# Side-chain choices in a minibinder against a STAS/SEC14 domain protein

The target is a STAS/SEC14 domain-containing protein from Archangiaceae: MFQVKVDESNALVEVTLEGAIRPDEMRQFVEQAVSAIQALASQGRIVRALADWRHLRTASPEAAELLRQGQQAAMQAGMKRIAELVGSELTALQLNRIARNSGMERILRRFDSEEEARRWLLQESNELNVA

The starting design is a 90-residue minibinder: SPNLTPEERRDNRDLRRLVIRLINKVIRRARDALRSTDSPRERRRRLRKSARELDALLEFYELKPEILAGADDLRRTVRRLRREVRGALN

A model of the two together, with the target as the first chain:
Amino acid sequence: MFQVKVDESNALVEVTLEGAIRPDEMRQFVEQAVSAIQALASQGRIVRALADWRHLRTASPEAAELLRQGQQAAMQAGMKRIAELVGSELTALQLNRIARNSGMERILRRFDSEEEARRWLLQESNELNVA
Amino acid sequence: SPNLTPEERRDNRDLRRLVIRLINKVIRRARDALRSTDSPRERRRRLRKSARELDALLEFYELKPEILAGADDLRRTVRRLRREVRGALN
Repeated sequence: MFQVKVDESNALVEVTLEGAIRPDEMRQFVEQAVSAIQALASQGRIVRALADWRHLRTASPEAAELLRQGQQAAMQAGMKRIAELVGSELTALQLNRIARNSGMERILRRFDSEEEARRWLLQESNELNVA
Repeated sequence: SPNLTPEERRDNRDLRRLVIRLINKVIRRARDALRSTDSPRERRRRLRKSARELDALLEFYELKPEILAGADDLRRTVRRLRREVRGALN
């Protein structure tokens, strides 16, 4: 199961992946997430993402490659920060490999607390506010 | 795939190393939970967490067997501990 939500006031794309994600589901997720990022970026906004992976299971190789490509596309579309909530060390290890191979590790941080994640995403920073 | 690039082989070796380290941590935590003198409620909580960790490791063995190729002794230990932990939760 996946979900893509937009918090327009904060230029925030909120995404969820739960369970085992099939390649066709991952493709649909990536398309919707990248489209949401593009829409906010086209408004001249600094786009942030919150990813809830707390219930995400091990992905097949095909689904993992689609996620890697989606991460590249999200950054190309204008995603500037991403915070991830991860429910297991095993999932974190697998996601670390994917994020390194997409280049997303440069803008990624992980949190145990959703509150801390939102604070980091929305903190005012001169680096993020430069237009 | 038997035709991995050098970079892909390195990435697989790195992931293997990290996952084996995690397997050993999960084994230690499961054994500690089984031997725990904590309250029955806290012990059950630790055992439930260990059960989820052991299940996730067995799923990883099924989905990505090449990463853990040759680690059959660890796989058998994980299976045995999963049975012991589930038995303790009954």

The site centres on a helical stretch of the target, where nonpolar L90 and L93 lie between acidic E89 and the polar group of Q94, R97, R100 and N101. A neighbouring target loop supplies R57 and T58. Binder helix 1 runs along the helical stretch, while helix 2 reaches both that stretch and the loop.

Structures and outcomes alike are computed, not measured: each verdict rests on scoring a predicted interface. Every variant is compared with the current lead, initially the starting design, and every swap is in the binder.

## Variant 1: D11Y

D11Y, in helix 1, gives a large predicted loss. The aspartate forms a salt bridge with target R100 and a hydrogen bond with target N101. With tyrosine, the binder cannot be placed reliably; the missing charge, the added bulk or both may be responsible.

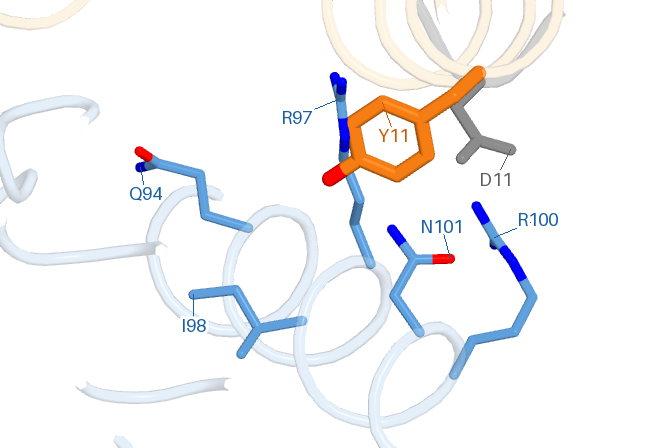
D11Y overlaid on the lead's pose, with the old side chain gray, the new one orange and target residues including R97, R100 and N101 blue. These views use one predicted model apiece and draw its polar contacts as dashes; a bond that most other predictions lack is treated as absent in the text.

## Variant 2: R29Y

With R29Y in helix 1, predicted affinity is lower. Arginine pairs with target E89, whereas tyrosine finds no lasting partner. Binder E53 picks up contacts with target S88 and the E89 backbone, but binder D11, N12 and L22 lose their respective contacts with target R100, R97 and L93. The disturbance seems to spread along the helix.

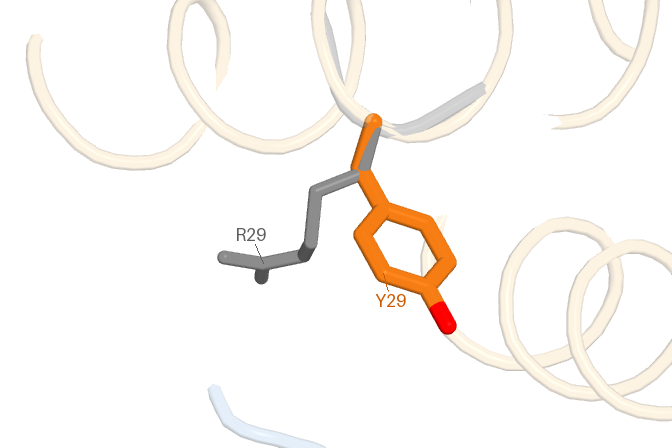
R29Y with the old binder laid onto the new pose and no target residue near enough to draw.

## Variant 3: R21P

The R21P variant is far less likely to bind, by the model. Binder R21 has no stable contact with the target, yet the variant has no dependable pose. Proline lacks the backbone NH needed for helical hydrogen bonding, so it probably distorts helix 1.

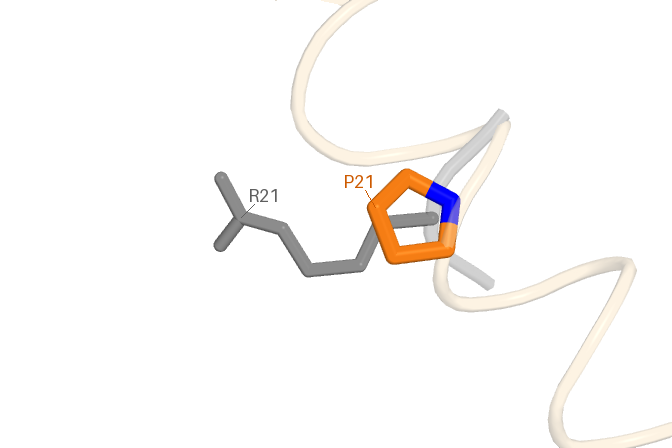
R21P, with no target residue within drawing range.

## Variant 4: N12S

N12S, in helix 1, makes the modelled interaction much weaker. Asparagine hydrogen-bonds to target R97. Serine is also polar but shorter, and may not span the gap, although the variant's structure is too uncertain to confirm this.

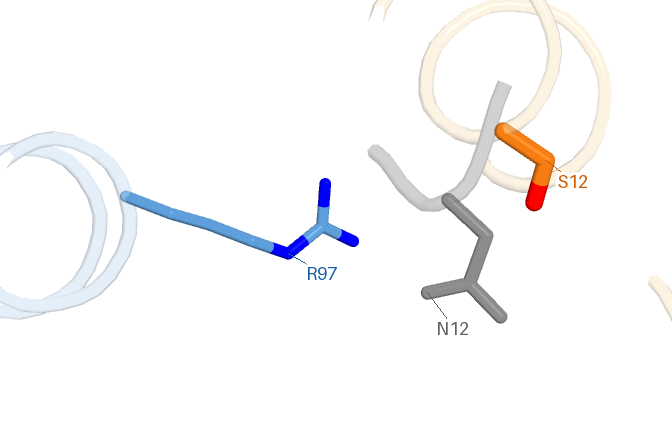
N12S beside target R97.

## Variant 5: L22A

The L22A variant is expected to be a much weaker binder. From helix 1, the leucine rests against target E89, L90 and L93. Alanine's methyl group would cover little of this surface, which may explain why no convincing complex emerges.

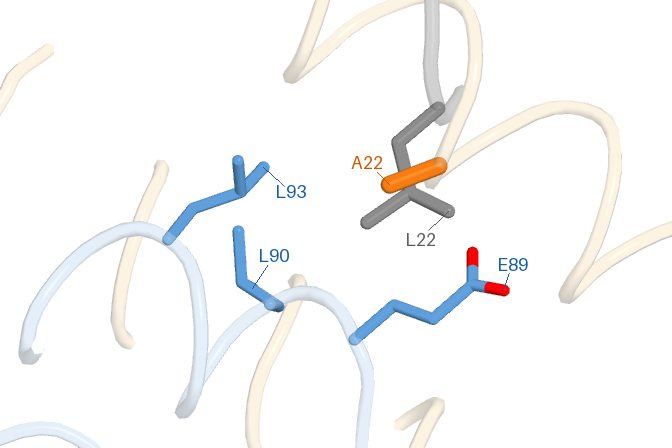
L22A with target E89, L90 and L93.

## Variant 6: D11E

Lengthening the acidic side chain with D11E brings a predicted loss. Glutamate keeps the hydrogen bond to target N101, but the salt bridge moves from target R100 to R97. The penalty is milder than for tyrosine, suggesting that charge helps in this lead and that reach also matters.

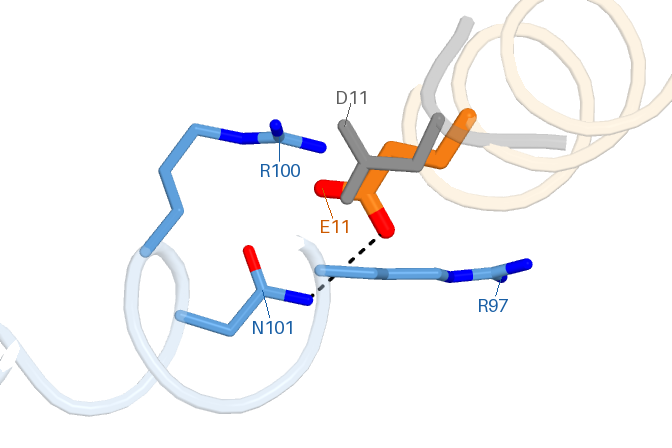
D11E with target R97, R100 and N101.

## Variant 7: R29K

Predicted affinity is much lower after R29K. Lysine retains the positive charge with which arginine engages target E89, yet the binder's placement becomes unreliable. Charge alone appears insufficient; arginine's longer reach and forked hydrogen-bonding group may be what count.

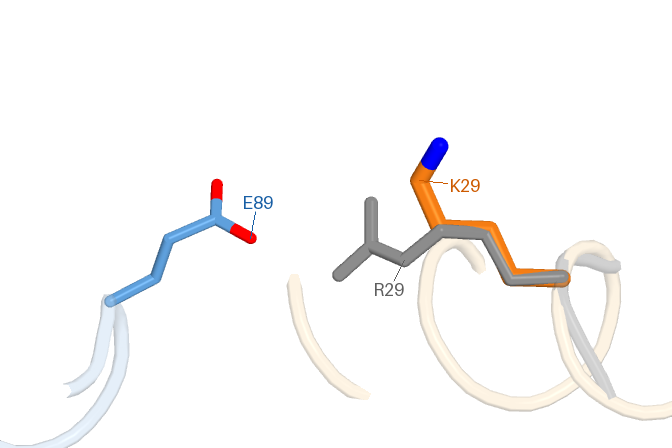
R29K overlaid on the lead's pose, beside target E89.

## Variant 8: D11N

D11N produces a large predicted loss. Asparagine is about the size of aspartate, but its neutral amide cannot form the salt bridge to target R100. No trustworthy pose results, so this lead may depend on a negative charge here.

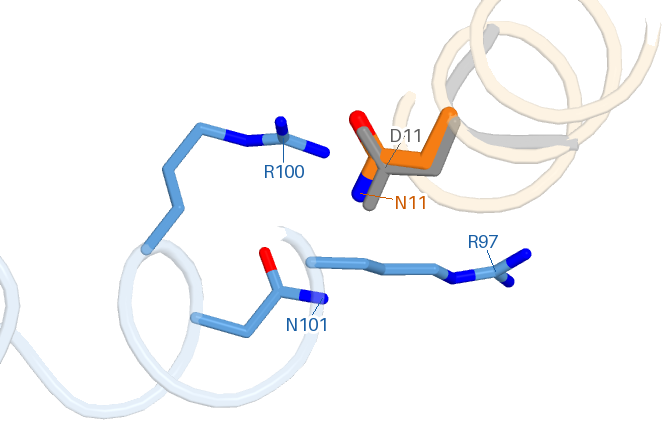
D11N overlaid on the lead's pose, with target R97, R100 and N101.

## Variant 9: F60Q

In helix 2, F60Q leaves the design far less likely to bind, by the model. The phenylalanine ring lies against target L90 and Q94. Flexible, polar glutamine is presumably a poor substitute for that flat nonpolar face, and the variant has no well-defined placement.

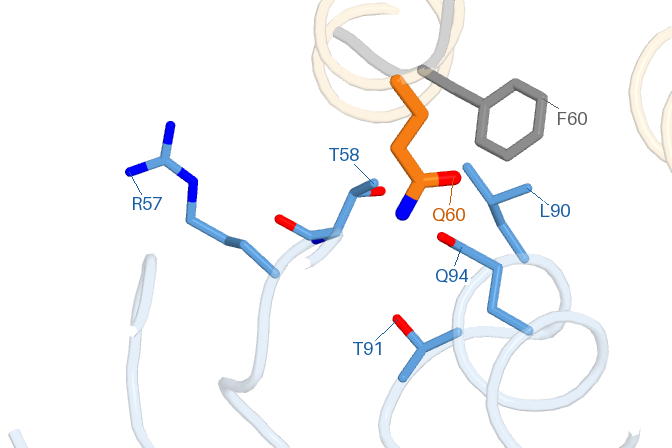
F60Q overlaid on the lead's pose, near target T58, L90 and Q94.

## Variant 10: R29M

The modelled interaction gets much weaker with R29M. Uncharged methionine gives up the salt bridge to target E89 and makes no consistent contact of its own. Binder D11 also loses its pairing with target R100. New contacts from binder E53 to target S88 and E89 apparently cannot compensate.

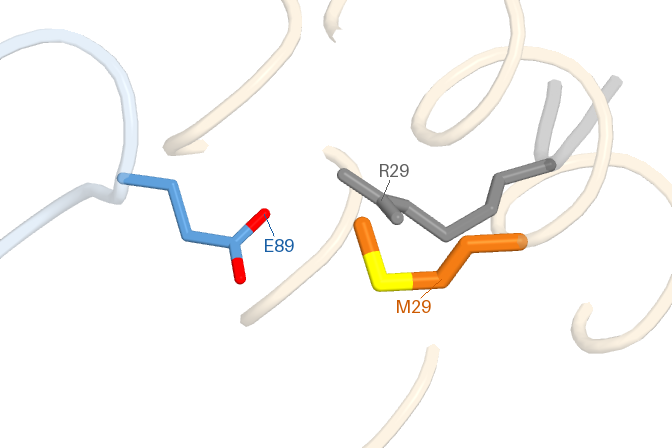
R29M beside target E89.

## Variant 11: L15F

L15F, in helix 1, gives a large predicted gain, and this variant becomes the current lead. Leucine contacts target L93 and R97; phenylalanine keeps both and reaches Q94 as well. Its broader ring plausibly fits better over the target leucine and the carbon stems of those polar side chains.

Elsewhere, binder D11 now leans on target R97 and forms a salt bridge with it, and binder L57 meets target L90. Binder V19 loses touch with target L90, as does binder F60 with target Q94.

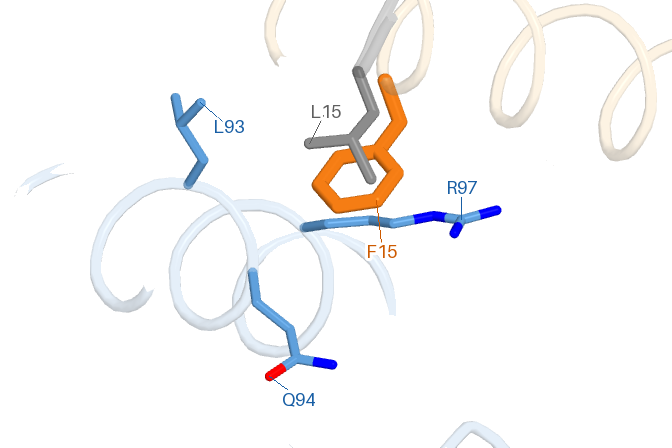
L15F with target L93, Q94 and R97.

## Variant 12: F60D

On the new lead, F60D sharply lowers predicted affinity. Here the phenylalanine sits against target T58 and L90. Aspartate touches both and adds a hydrogen bond to T58, but binder L57 parts from target L90 and binder L63 from target S60. Placing a charge against leucine probably costs more than the hydrogen bond returns.

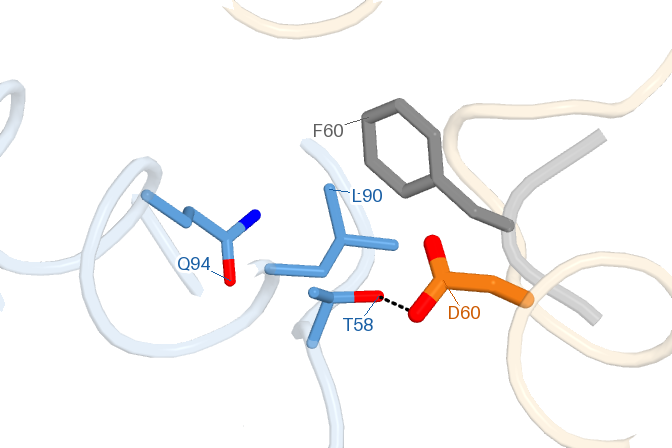
F60D with target T58, L90 and Q94.

## Variant 13: V19W

V19W, in helix 1, is expected to make a much weaker binder. Valine only grazes target L93, while tryptophan presses on L90 and L93. However, the pose shifts: binder D11 loses its packing against target R97 and its hydrogen bond to N101, and binder F60 leaves target L90. The bulky ring seems to pry the interface out of alignment.

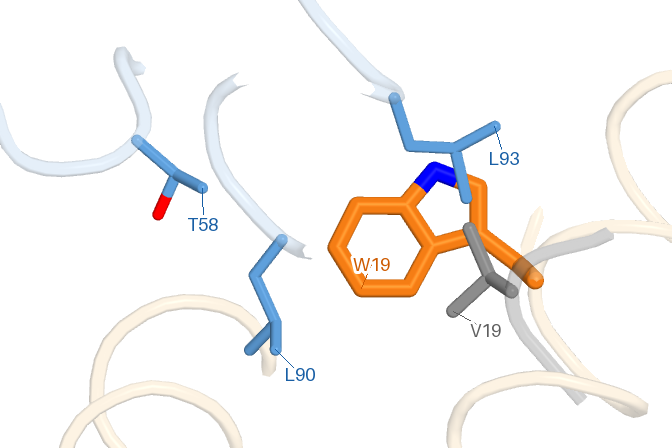
V19W with target T58, L90 and L93.

## Variant 14: F60L

A large predicted loss follows F60L. Leucine still meets target L90 but misses T58, and binder E59 no longer nestles against target R57. Being nonpolar is apparently not enough here; the ring's size and shape seem to matter too.

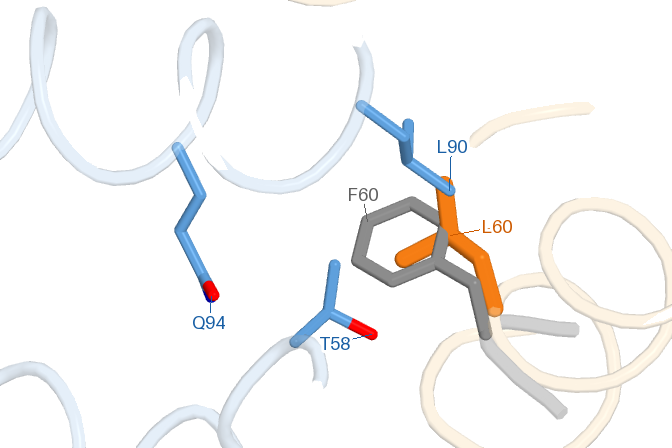
F60L with target T58, L90 and Q94.

## Variant 15: I67T

I67T, in a binder loop, leaves predicted affinity about the same and is not carried forward. Isoleucine merely brushes target R97, and threonine has no persistent contact. This position probably contributes little with either side chain.

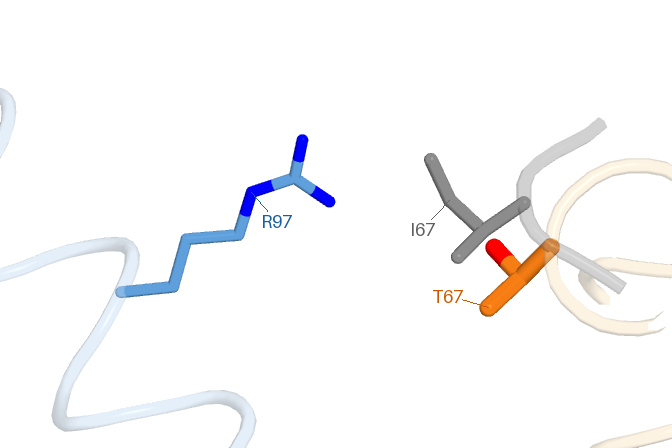
I67T near target R97.

## Variant 16: F60Q

Applied to the F15 lead, F60Q again makes the modelled interaction much weaker. Glutamine touches target L90 and replaces the ring's packing against target T58 with a hydrogen bond, while binder L63 loses target S60. As with aspartate, a polar contact seems a poor exchange for aromatic surface.

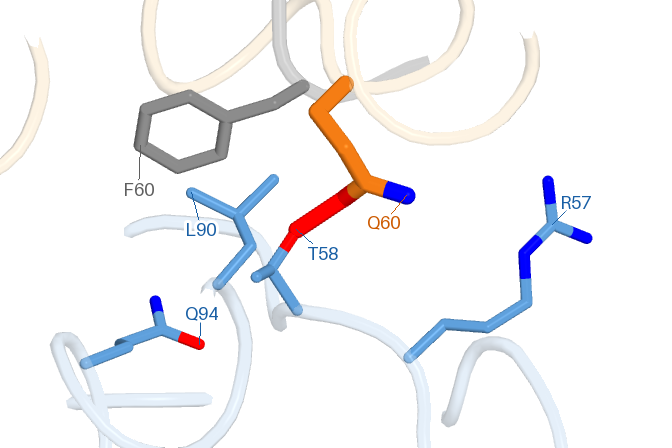
F60Q with target R57, T58, L90 and Q94.

## Variant 17: D11N

With D11N on the F15 lead, the design is about as likely to bind as before, by the model, and the lead keeps D11. Asparagine gives up the packing and salt bridge with target R97, but rests on target R100 and retains the hydrogen bond to N101.

Compare variant 8, where the same swap is very costly. The two backgrounds differ only by L15F, so better packing there may make the charge dispensable.

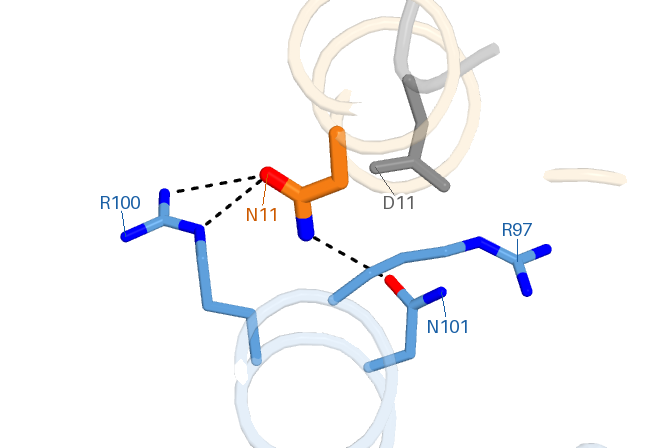
D11N with target R97, R100 and N101.

## Variant 18: L22R

Predicted affinity is far lower with L22R. Leucine covers target E89, L90 and L93. Arginine could in principle pair with E89, but no credible complex is predicted. Together with the alanine variant, this suggests a need for both bulk and nonpolar character.

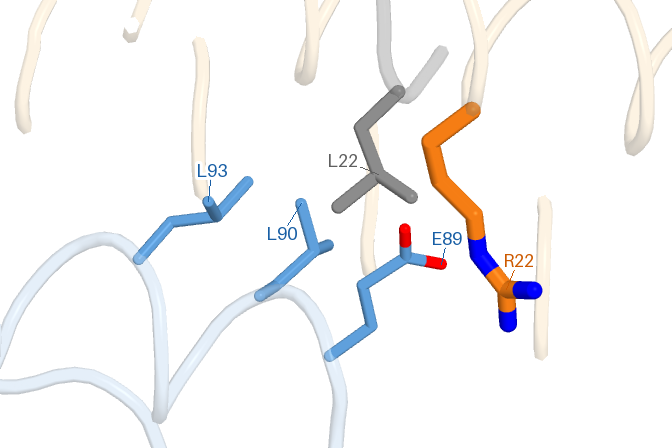
L22R with target E89, L90 and L93.

## Variant 19: K64Y

K64Y, in a binder loop, makes the modelled interaction stronger and is carried forward. The lysine hydrogen-bonds to target Q94 in the starting design but has no regular partner in the current lead. Tyrosine lies against target T58, A59 and P61, and hydrogen-bonds to target Q94 and the backbone of A59 and S60.

A rigid ring tipped with a hydroxyl plausibly suits a loop that offers both packing surface and exposed backbone. This appears to outweigh the packing lost between binder E59 and target R57, and between binder F60 and target T58.

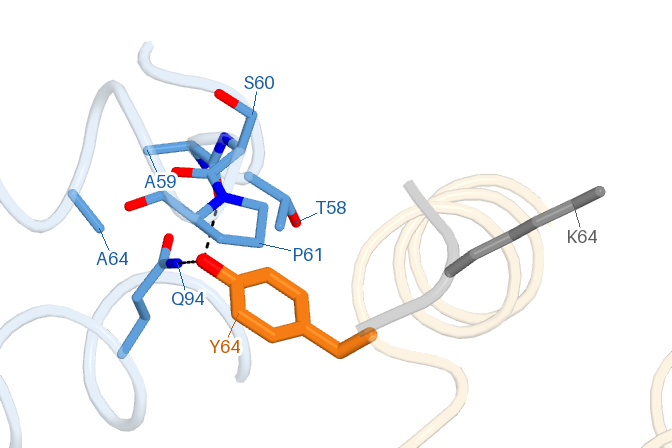
K64Y with target T58, A59, S60, P61 and Q94.

## The final design

The best design overall combines L15F and K64Y: SPNLTPEERRDNRDFRRLVIRLINKVIRRARDALRSTDSPRERRRRLRKSARELDALLEFYELYPEILAGADDLRRTVRRLRREVRGALN

Its interface is predicted with confidence, and it is expected to be a much stronger binder than the starting design.

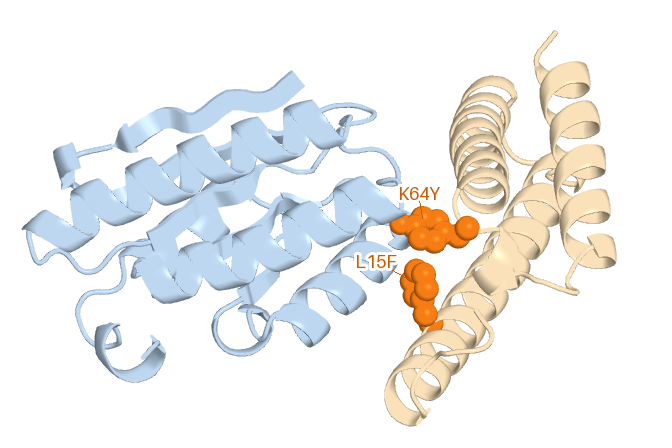
The whole final complex, with the target pale blue, the binder pale orange and the side chains that differ from the start as orange spheres.

## What this target wants from a binder

The predictions favor a fitted nonpolar core over target L90 and L93, with phenylalanine at binder positions 15 and 60 and leucine at 22. Beside it, they favor tyrosine at binder position 64, where it can both cover the target loop and hydrogen-bond to its backbone.

Among the flanking polar contacts, they prefer binder R29 opposite target E89 and binder N12 opposite target R97. Aspartate suits binder position 11, although asparagine does about as well once F15 is present. Binder L18, K25, E59 and L63 also contact the target, but no swap tests their preferences.

The predictions disfavor shrinking the core side chains at binder positions 22 and 60 or making them polar or charged, crowding position 19 with tryptophan, and putting proline into helix 1. Even conservative swaps such as R29K and F60L bring large predicted losses, so shape appears to matter alongside charge and polarity.